# An antibody Fv against an actinomycete carrier domain

The starting design is an antibody Fv that sits across a loop and the neighbouring helices of a carrier domain-containing protein from Actinomycetes. All structures and outcomes here are computed predictions, untested in the lab.

Target: MDMVSVLKKALSEASEIPVESLQDDAALEQQGISSFQLVTAYVWLENELDISFQGDQMPYSTTVTIAELAKVVEEIRVGA

Starting design: VH: QVQLVQSGGGLVKPGGSLRLSCAASGFTIRDNFMSWIRQAPGKGLEWVSDIYGDEGKTEYADFVKGRLTISRDNVKNSMYLHMNSLRVEDTAVYYCARDDDGLDVWGQGTLVTVSA VL: EIVMTQSPGTLSLSPGETATLSCRASQMVNEYNLAWYQQRRGQAPRLLIYGASTRATDTPDRFRGSGSGTDFILTISRLEPEDFAVYYCQYRQIGSITFGQGTKLEIK

The predicted pose of the binder on its target:
Amino acid sequence: MDMVSVLKKALSEASEIPVESLQDDAALEQQGISSFQLVTAYVWLENELDISFQGDQMPYSTTVTIAELAKVVEEIRVGA
Amino acid sequence: QVQLVQSGGGLVKPGGSLRLSCAASGFTIRDNFMSWIRQAPGKGLEWVSDIYGDEGKTEYADFVKGRLTISRDNVKNSMYLHMNSLRVEDTAVYYCARDDDGLDVWGQGTLVTVSA
Amino acid sequence: EIVMTQSPGTLSLSPGETATLSCRASQMVNEYNLAWYQQRRGQAPRLLIYGASTRATDTPDRFRGSGSGTDFILTISRLEPEDFAVYYCQYRQIGSITFGQGTKLEIK
Repeated sequence: MDMVSVLKKALSEASEIPVESLQDDAALEQQGISSFQLVTAYVWLENELDISFQGDQMPYSTTVTIAELAKVVEEIRVGA
Repeated sequence: QVQLVQSGGGLVKPGGSLRLSCAASGFTIRDNFMSWIRQAPGKGLEWVSDIYGDEGKTEYADFVKGRLTISRDNVKNSMYLHMNSLRVEDTAVYYCARDDDGLDVWGQGTLVTVSA
Repeated sequence: EIVMTQSPGTLSLSPGETATLSCRASQMVNEYNLAWYQQRRGQAPRLLIYGASTRATDTPDRFRGSGSGTDFILTISRLEPEDFAVYYCQYRQIGSITFGQGTKLEIK
């Protein structure tokens, strides 16, 4: 599973920004994504992947990039 | 012109109740995380509660134990802290704040004094 | 639960000096969720730094945040009279916000 692709879909659903417009290496805030939209994307991911982020230290700041976020989510998923 | 203006507060006896109000302008409360933070005289900052999401999901610090309840009114663009069964240790300045990559907008603070 | 411990409790310096304020987490934390606040006497706190190192709007460039893992630092270069205040670090996660106990920066 390509975590970057899944994250782009989740962020697109939460922000209404088209997947093809999302950049791996730019901070989410530079792409117009708010911290509220980021957390909304986490909820989408939980449902899509049938997982829970409860008790995990998910990034809350939009200074994260999609590439960095993908690494964090993958580490949590495999550590489960 | 993003702003949070607080009202309410005052002196109340132990076991009493109060409602604190926080009115937002320049942004929509529904689209943001909103928090209550308190600070006892001469002490540090302590998180009380937050509210977010379309459904108005709420979170509370453990010490609240159902005595303090956060709510919002999206039509009035306002947030409230309903305080019941107040104790002397609840004496503090209470701040409302918006959380957007940190608590970036703060109200002016409202003093609550619980004293016999 | 994660505890944020600040040191020193009080730091006495003169204008023009450099302040170094420490914030330590009780376990490894995600630096993206670490923020710093300034509170001047009689005022509400204000956000200075978010994401451990990103300056908030209107934060002077003499304020610099750094660190990762468990150890985070706020550095204030060339201290000005208005910088003598209390500073709080904060860790945010879904369902909780935790503040450090504060460092008071006072004029020597």

Binder residues carry H: or L: for the heavy or light chain, and target residues have no prefix. Numbering is sequential along each chain.

The light chain lies along the target loop from Q57 to V64, with L:N33 hydrogen bonding to the backbone of M58 and Y60, and L:Y50 reaching E29. On the heavy chain, H:F33 rests against F36, V39 and Y60. Each mutant is built on the current lead and compared with it, beginning with this design.

## The light chain along the Q57 to V64 loop

The first mutation is L:G51->K, at a CDR-L2 glycine that only grazes S61 and T63. It is predicted to be very harmful. The mutant finds no reliable binding pose, probably because a long lysine cannot fit where the loop passes so close.

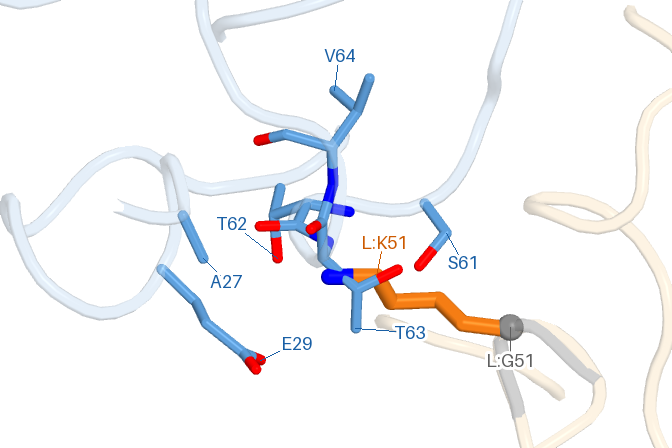
L:G51->K overlaid on the starting pose near S61, T62 and T63, with the old residue in gray, the new side chain in orange and target residues in blue. Throughout, dashed lines are the polar contacts of just the one model drawn; the discussion ignores those that don't recur across predictions.

Next is L:N30->D in CDR-L1. The asparagine hydrogen bonds to Q57 through its own backbone, and its side chain bonds to the backbone of Q57. Predicted affinity is far lower, and no dependable pose emerges. Aspartate is nearly the same shape, so the likely problem is its negative charge, set beside a backbone carbonyl on an already acidic target.

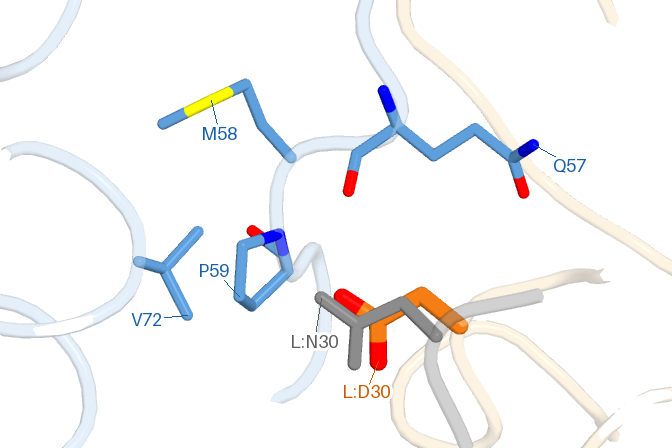
L:N30->D with target residues Q57, M58 and P59.

L:Y32->R replaces a tyrosine that lies against P59, T63 and V64 and hydrogen bonds to E68. This mutant is predicted to bind more weakly. Its placement on the target is uncertain. Arginine could in principle pair with E68, but it is probably a poor substitute for a flat ring against proline and valine.

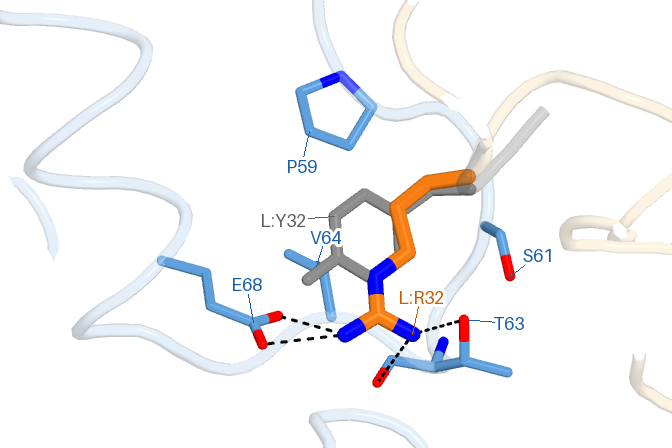
L:Y32->R with P59, T63, V64 and E68.

In CDR-L3, L:Y91->S changes a tyrosine that both leans on Q57 and hydrogen bonds to it. The modelled interface deteriorates, again without a trustworthy pose. Serine keeps a hydroxyl, but is presumably too short to deliver it to Q57 or to cover that side chain.

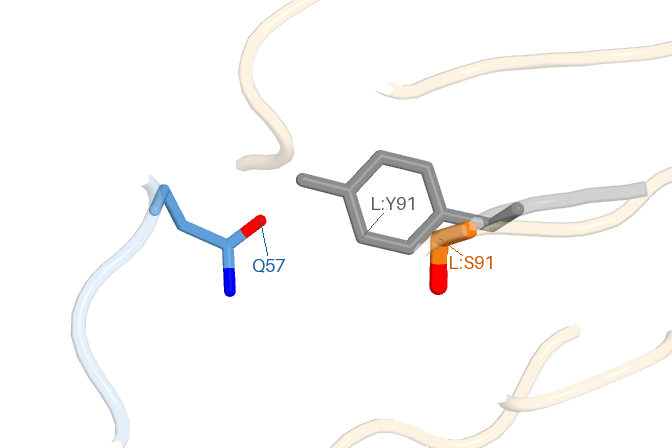
L:Y91->S beside Q57.

## Around T62 and Y60

H:D101->N alters a CDR-H3 aspartate that contacts S61, hydrogen bonds to the side chain and backbone of T62, and sits close to the negatively charged E29. Predicted affinity is much higher, and this mutant becomes the current lead. Asparagine keeps the contacts with S61 and T62, while its backbone now bonds to S35. L:Y32 also gains a backbone-to-backbone hydrogen bond with S61. The likely explanation is that the amide preserves the shape and hydrogen bonding of aspartate while removing the repulsion from E29.

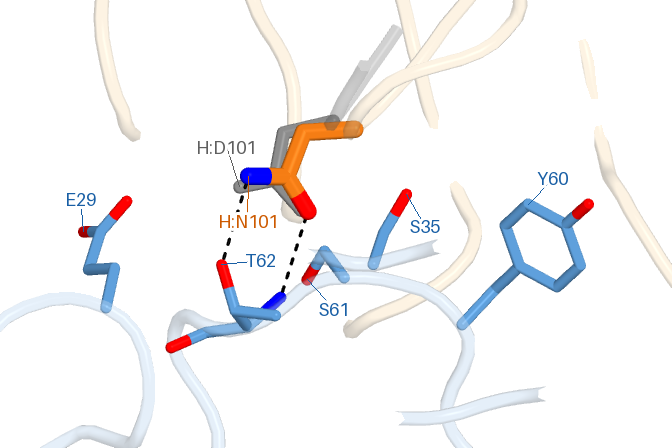
H:D101->N among E29, S35, S61 and T62.

L:R92->L swaps out an arginine that rests against Y60. The change is predicted to be harmful. Leucine still touches Y60 and L:I94 gains contact with it, but H:F33 and H:D99 no longer pack against the ring, and L:Y32 loses its backbone bond to S61. A shorter, branched side chain may seat Y60 differently, at its neighbours' expense.

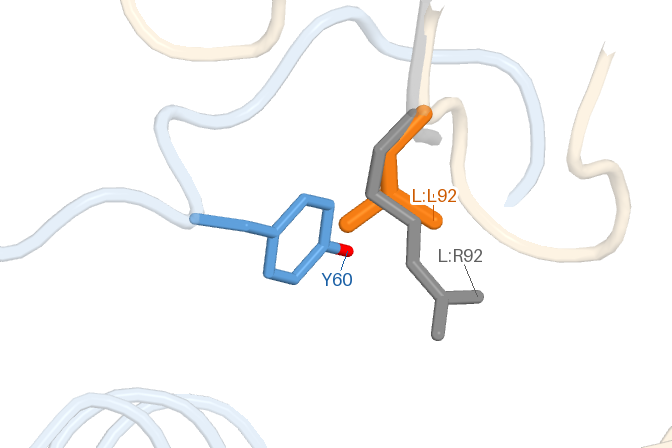
L:R92->L next to Y60.

## CDR-H2 and the F36 helix

H:G53->L puts a side chain on a glycine that only brushes F36. The modelled interface improves, and the mutation joins H:D101->N in the current lead. Leucine reaches V43 farther along the helix, and H:N101 picks up a hydrogen bond to S35 as H:D100 gives one up. There appears to be spare room here, and filling it probably buries more of the helix's hydrophobic face.

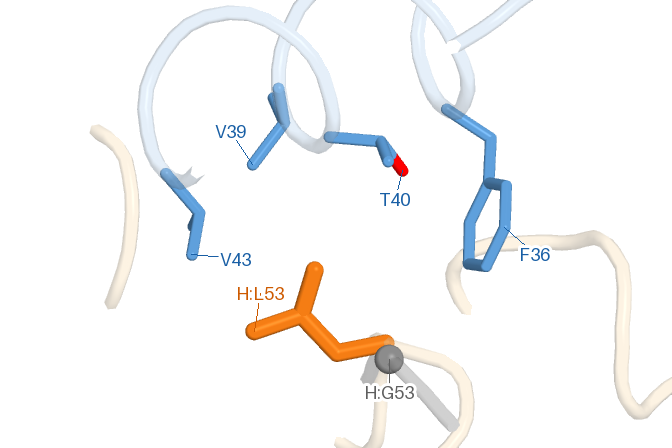
H:G53->L facing F36, V39, T40 and V43.

Next door, H:D54->L replaces an aspartate that also has only glancing contact with F36. The mutation is predicted to be harmless but no help, so it is not kept. Leucine does settle against F36, though a contact at the rim may stay too exposed to solvent to add much.

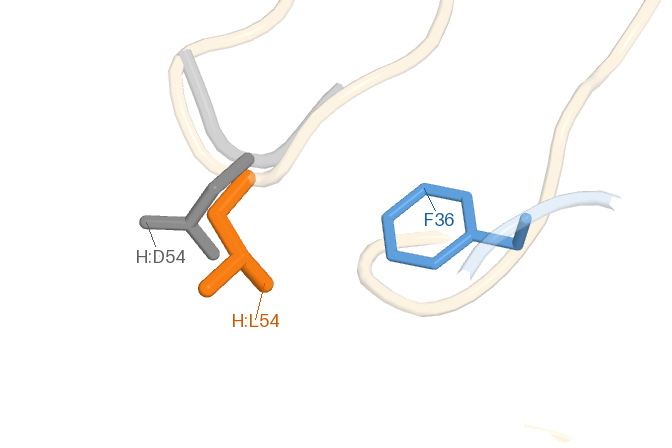
H:D54->L beside F36.

## CDR-L3 and CDR-H3 at the centre of the site

L:Y91->R returns to the tyrosine that covers Q57 and hydrogen bonds to it. This mutant is predicted to bind far more weakly. Arginine forms a salt bridge with D56, and its neighbours find new backbone bonds to G55 and Y60. However, the Q57 contacts go, H:F33 lets go of V39 and Y60, and H:D99 loses its backbone bond to Y60. Together with the serine result, this suggests that the tyrosine on Q57 helps position the whole Fv, which a new salt bridge cannot make up for.

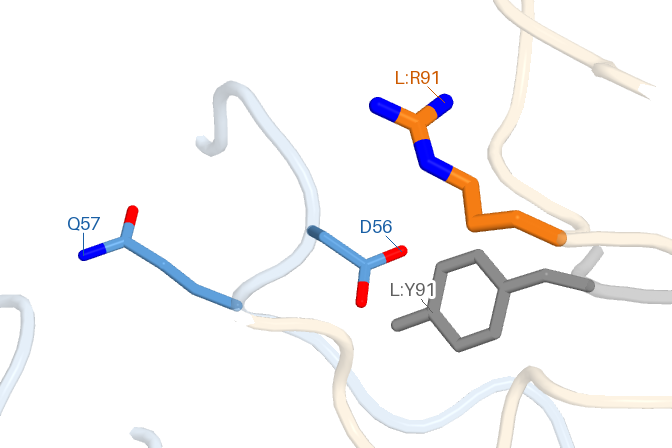
L:Y91->R with D56 and Q57.

H:D99->M changes an aspartate that lies against Y60 and hydrogen bonds to it through both backbone and side chain. The modelled interface deteriorates sharply. Methionine makes no lasting contact with the target. Although L:I94 picks up Y60, H:F33 loses it, and H:D100 and H:N101 both lose bonds to S35. The short, polar aspartate seems to hold Y60 and CDR-H3 in register.

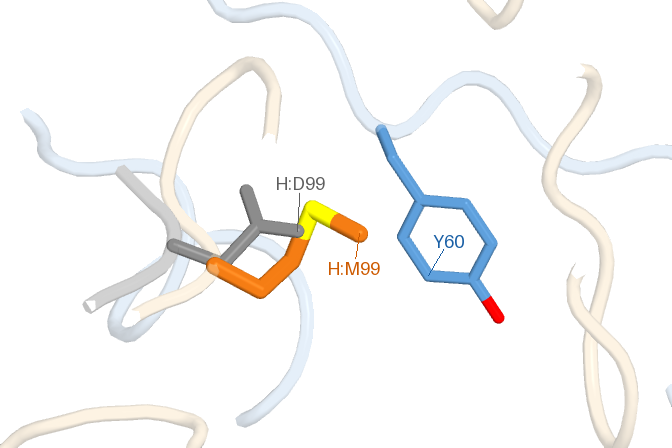
H:D99->M next to Y60.

H:N101->Y replaces the asparagine that now hydrogen bonds to S35 and T62 and touches S61. Predicted affinity is far lower. Tyrosine only skims those residues and E29, while L:Y32 loses its backbone bond to S61 and L:T54 comes away from T63. The ring is probably too large for this polar niche, so being uncharged is not enough.

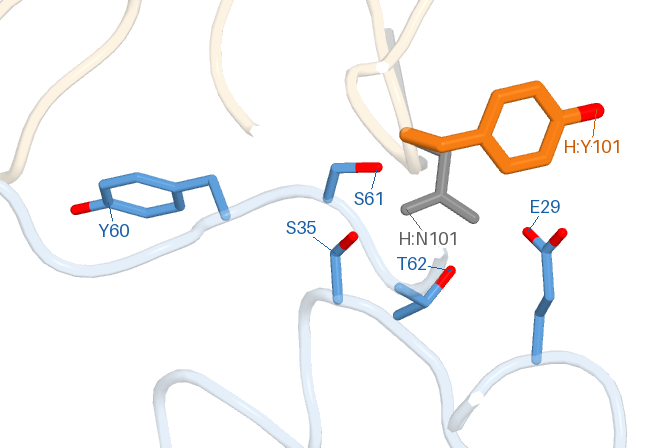
H:N101->Y among E29, S35, S61 and T62.

With L:I94->L, the residue changed is an isoleucine that in the current lead nestles against V39 and Y42. The mutant is predicted to bind more weakly. Leucine loses Y42 and scarcely reaches V39, and H:D100 loses its bond to the S35 backbone. The two side chains are isomers, so the position of the branch likely decides the fit.

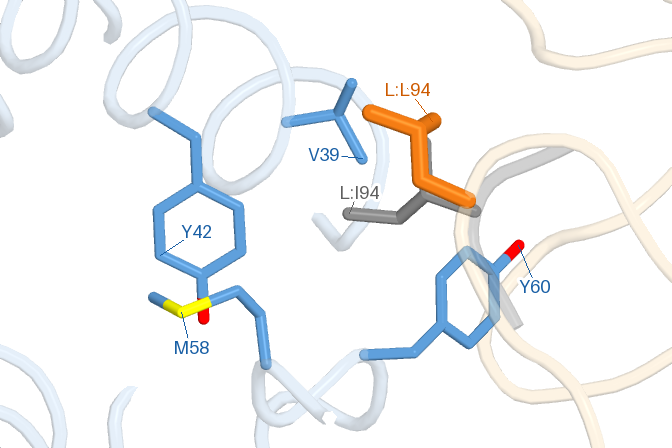
L:I94->L with V39, Y42, M58 and Y60.

## The heavy-chain aspartates near F36, Y60 and S35

H:D31->N targets a CDR-H1 aspartate at the fringe of F36. Predicted affinity is essentially unchanged, and the current lead stays. Asparagine is just as loosely engaged. The same swap mattered at H:101, but here there seems to be no close acidic neighbour to escape.

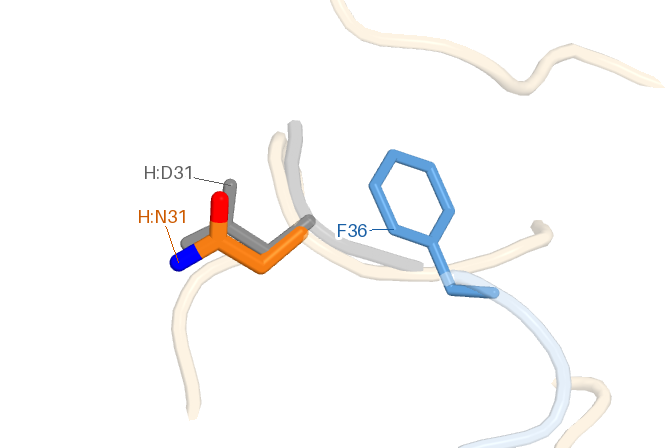
H:D31->N near F36.

H:D99->E lengthens the aspartate that hydrogen bonds to Y60 by one methylene. This is predicted to be harmful. Glutamate keeps only marginal contact with Y60, L:I94 shifts from V39 to F53 and Y60, and both H:N101 and L:Y32 lose contacts with S61. Since the charge is unchanged, length is the likely fault, and methionine was also longer than aspartate.

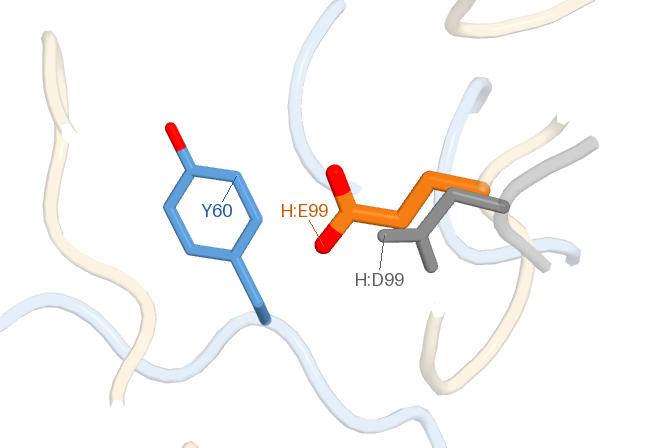
H:D99->E beside Y60.

H:D100->I replaces an aspartate whose side chain hydrogen bonds to the backbone of S35. The mutant is predicted to bind much more weakly. Isoleucine hardly meets S35 and has no polar group to make that bond. Exposed backbone NH groups at the start of a helix suit a carboxylate, which may be why this contact counts for so much.

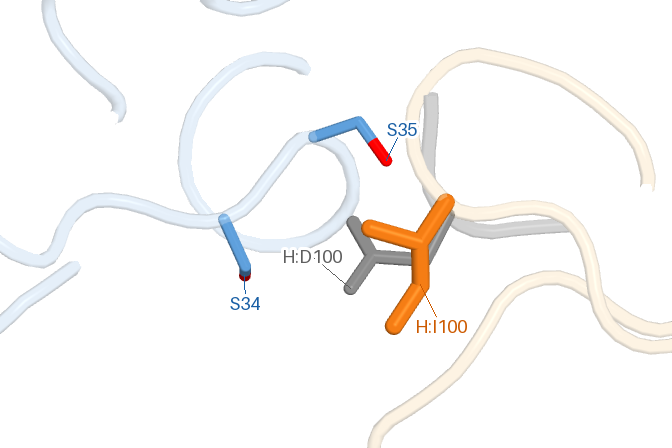
H:D100->I with S34 and S35.

## CDR-L1 beside Q57

L:N30->S shortens the asparagine that hydrogen bonds with Q57 and, in the current lead, also touches P59. The mutation is predicted to be harmless, with no real gain, and is not carried forward. Serine keeps the bond from its backbone to Q57 but loses the side-chain contacts. Elsewhere, L:Y32 gains packing with S61 and H:D99 loses its backbone bond to Y60. The amide appears dispensable, which supports charge as the trouble with aspartate.

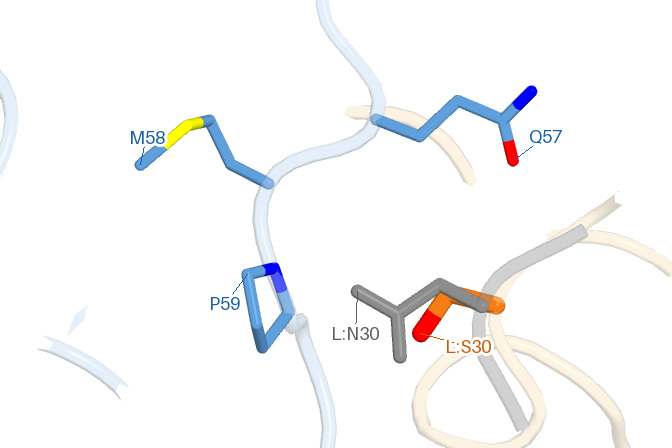
L:N30->S with Q57, M58 and P59.

L:N30->T changes the same asparagine, with its bonds to Q57 and its contact with P59. The modelled interface improves, making this the current lead. Threonine gives up the hydrogen bonds and fits against Q57 instead. Its extra methyl group relative to serine may give a snugger fit or steady the loop, though the contacts alone do not settle why it beats asparagine.

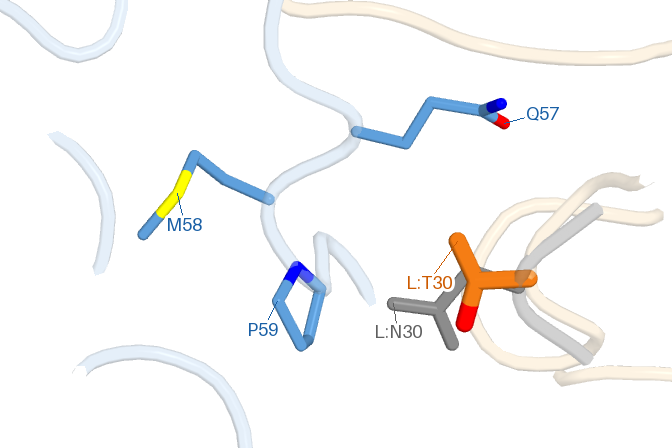
L:N30->T with Q57, M58 and P59.

## What this target wants

The best design carries H:G53->L + H:D101->N + L:N30->T. It has a confidently modelled interface and is predicted to bind much more tightly than the starting design.

Final design: VH: QVQLVQSGGGLVKPGGSLRLSCAASGFTIRDNFMSWIRQAPGKGLEWVSDIYLDEGKTEYADFVKGRLTISRDNVKNSMYLHMNSLRVEDTAVYYCARDDNGLDVWGQGTLVTVSA VL: EIVMTQSPGTLSLSPGETATLSCRASQMVTEYNLAWYQQRRGQAPRLLIYGASTRATDTPDRFRGSGSGTDFILTISRLEPEDFAVYYCQYRQIGSITFGQGTKLEIK

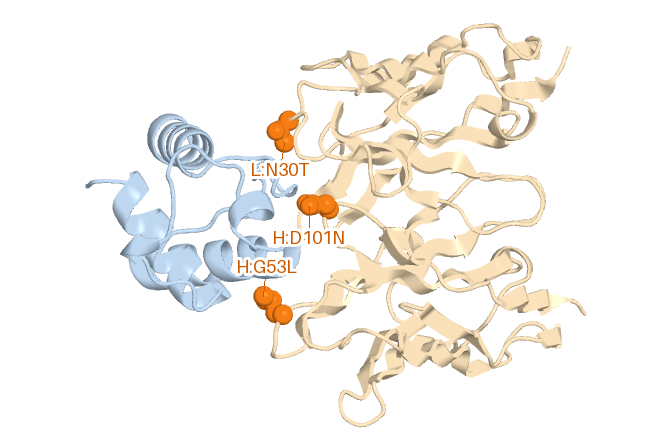
The final complex, with the target in pale blue, the binder in pale orange and the side chains that differ from the start as orange spheres.

The predictions favor short, polar side chains in CDR-H3: aspartate at H:99 for Y60, aspartate at H:100 for the S35 backbone, and a neutral asparagine at H:101 to bridge S35 and T62 near E29. Along the target loop, they favor tyrosines at L:32 and L:91, arginine at L:92 against Y60, and a small, uncharged residue at L:30, with threonine the best of those tried.

The helix takes well-fitted hydrophobic side chains, with leucine at H:53 on T40 and V43 and isoleucine at L:94 on V39 and Y42. The changes tried at H:31 and H:54, near F36, make little predicted difference.

The models argue against negative charge at H:101 or L:30, and against bulkier residues at L:51 or H:99 to H:101. They also disfavor trading either of those tyrosines for arginine, even with an acidic target residue within reach.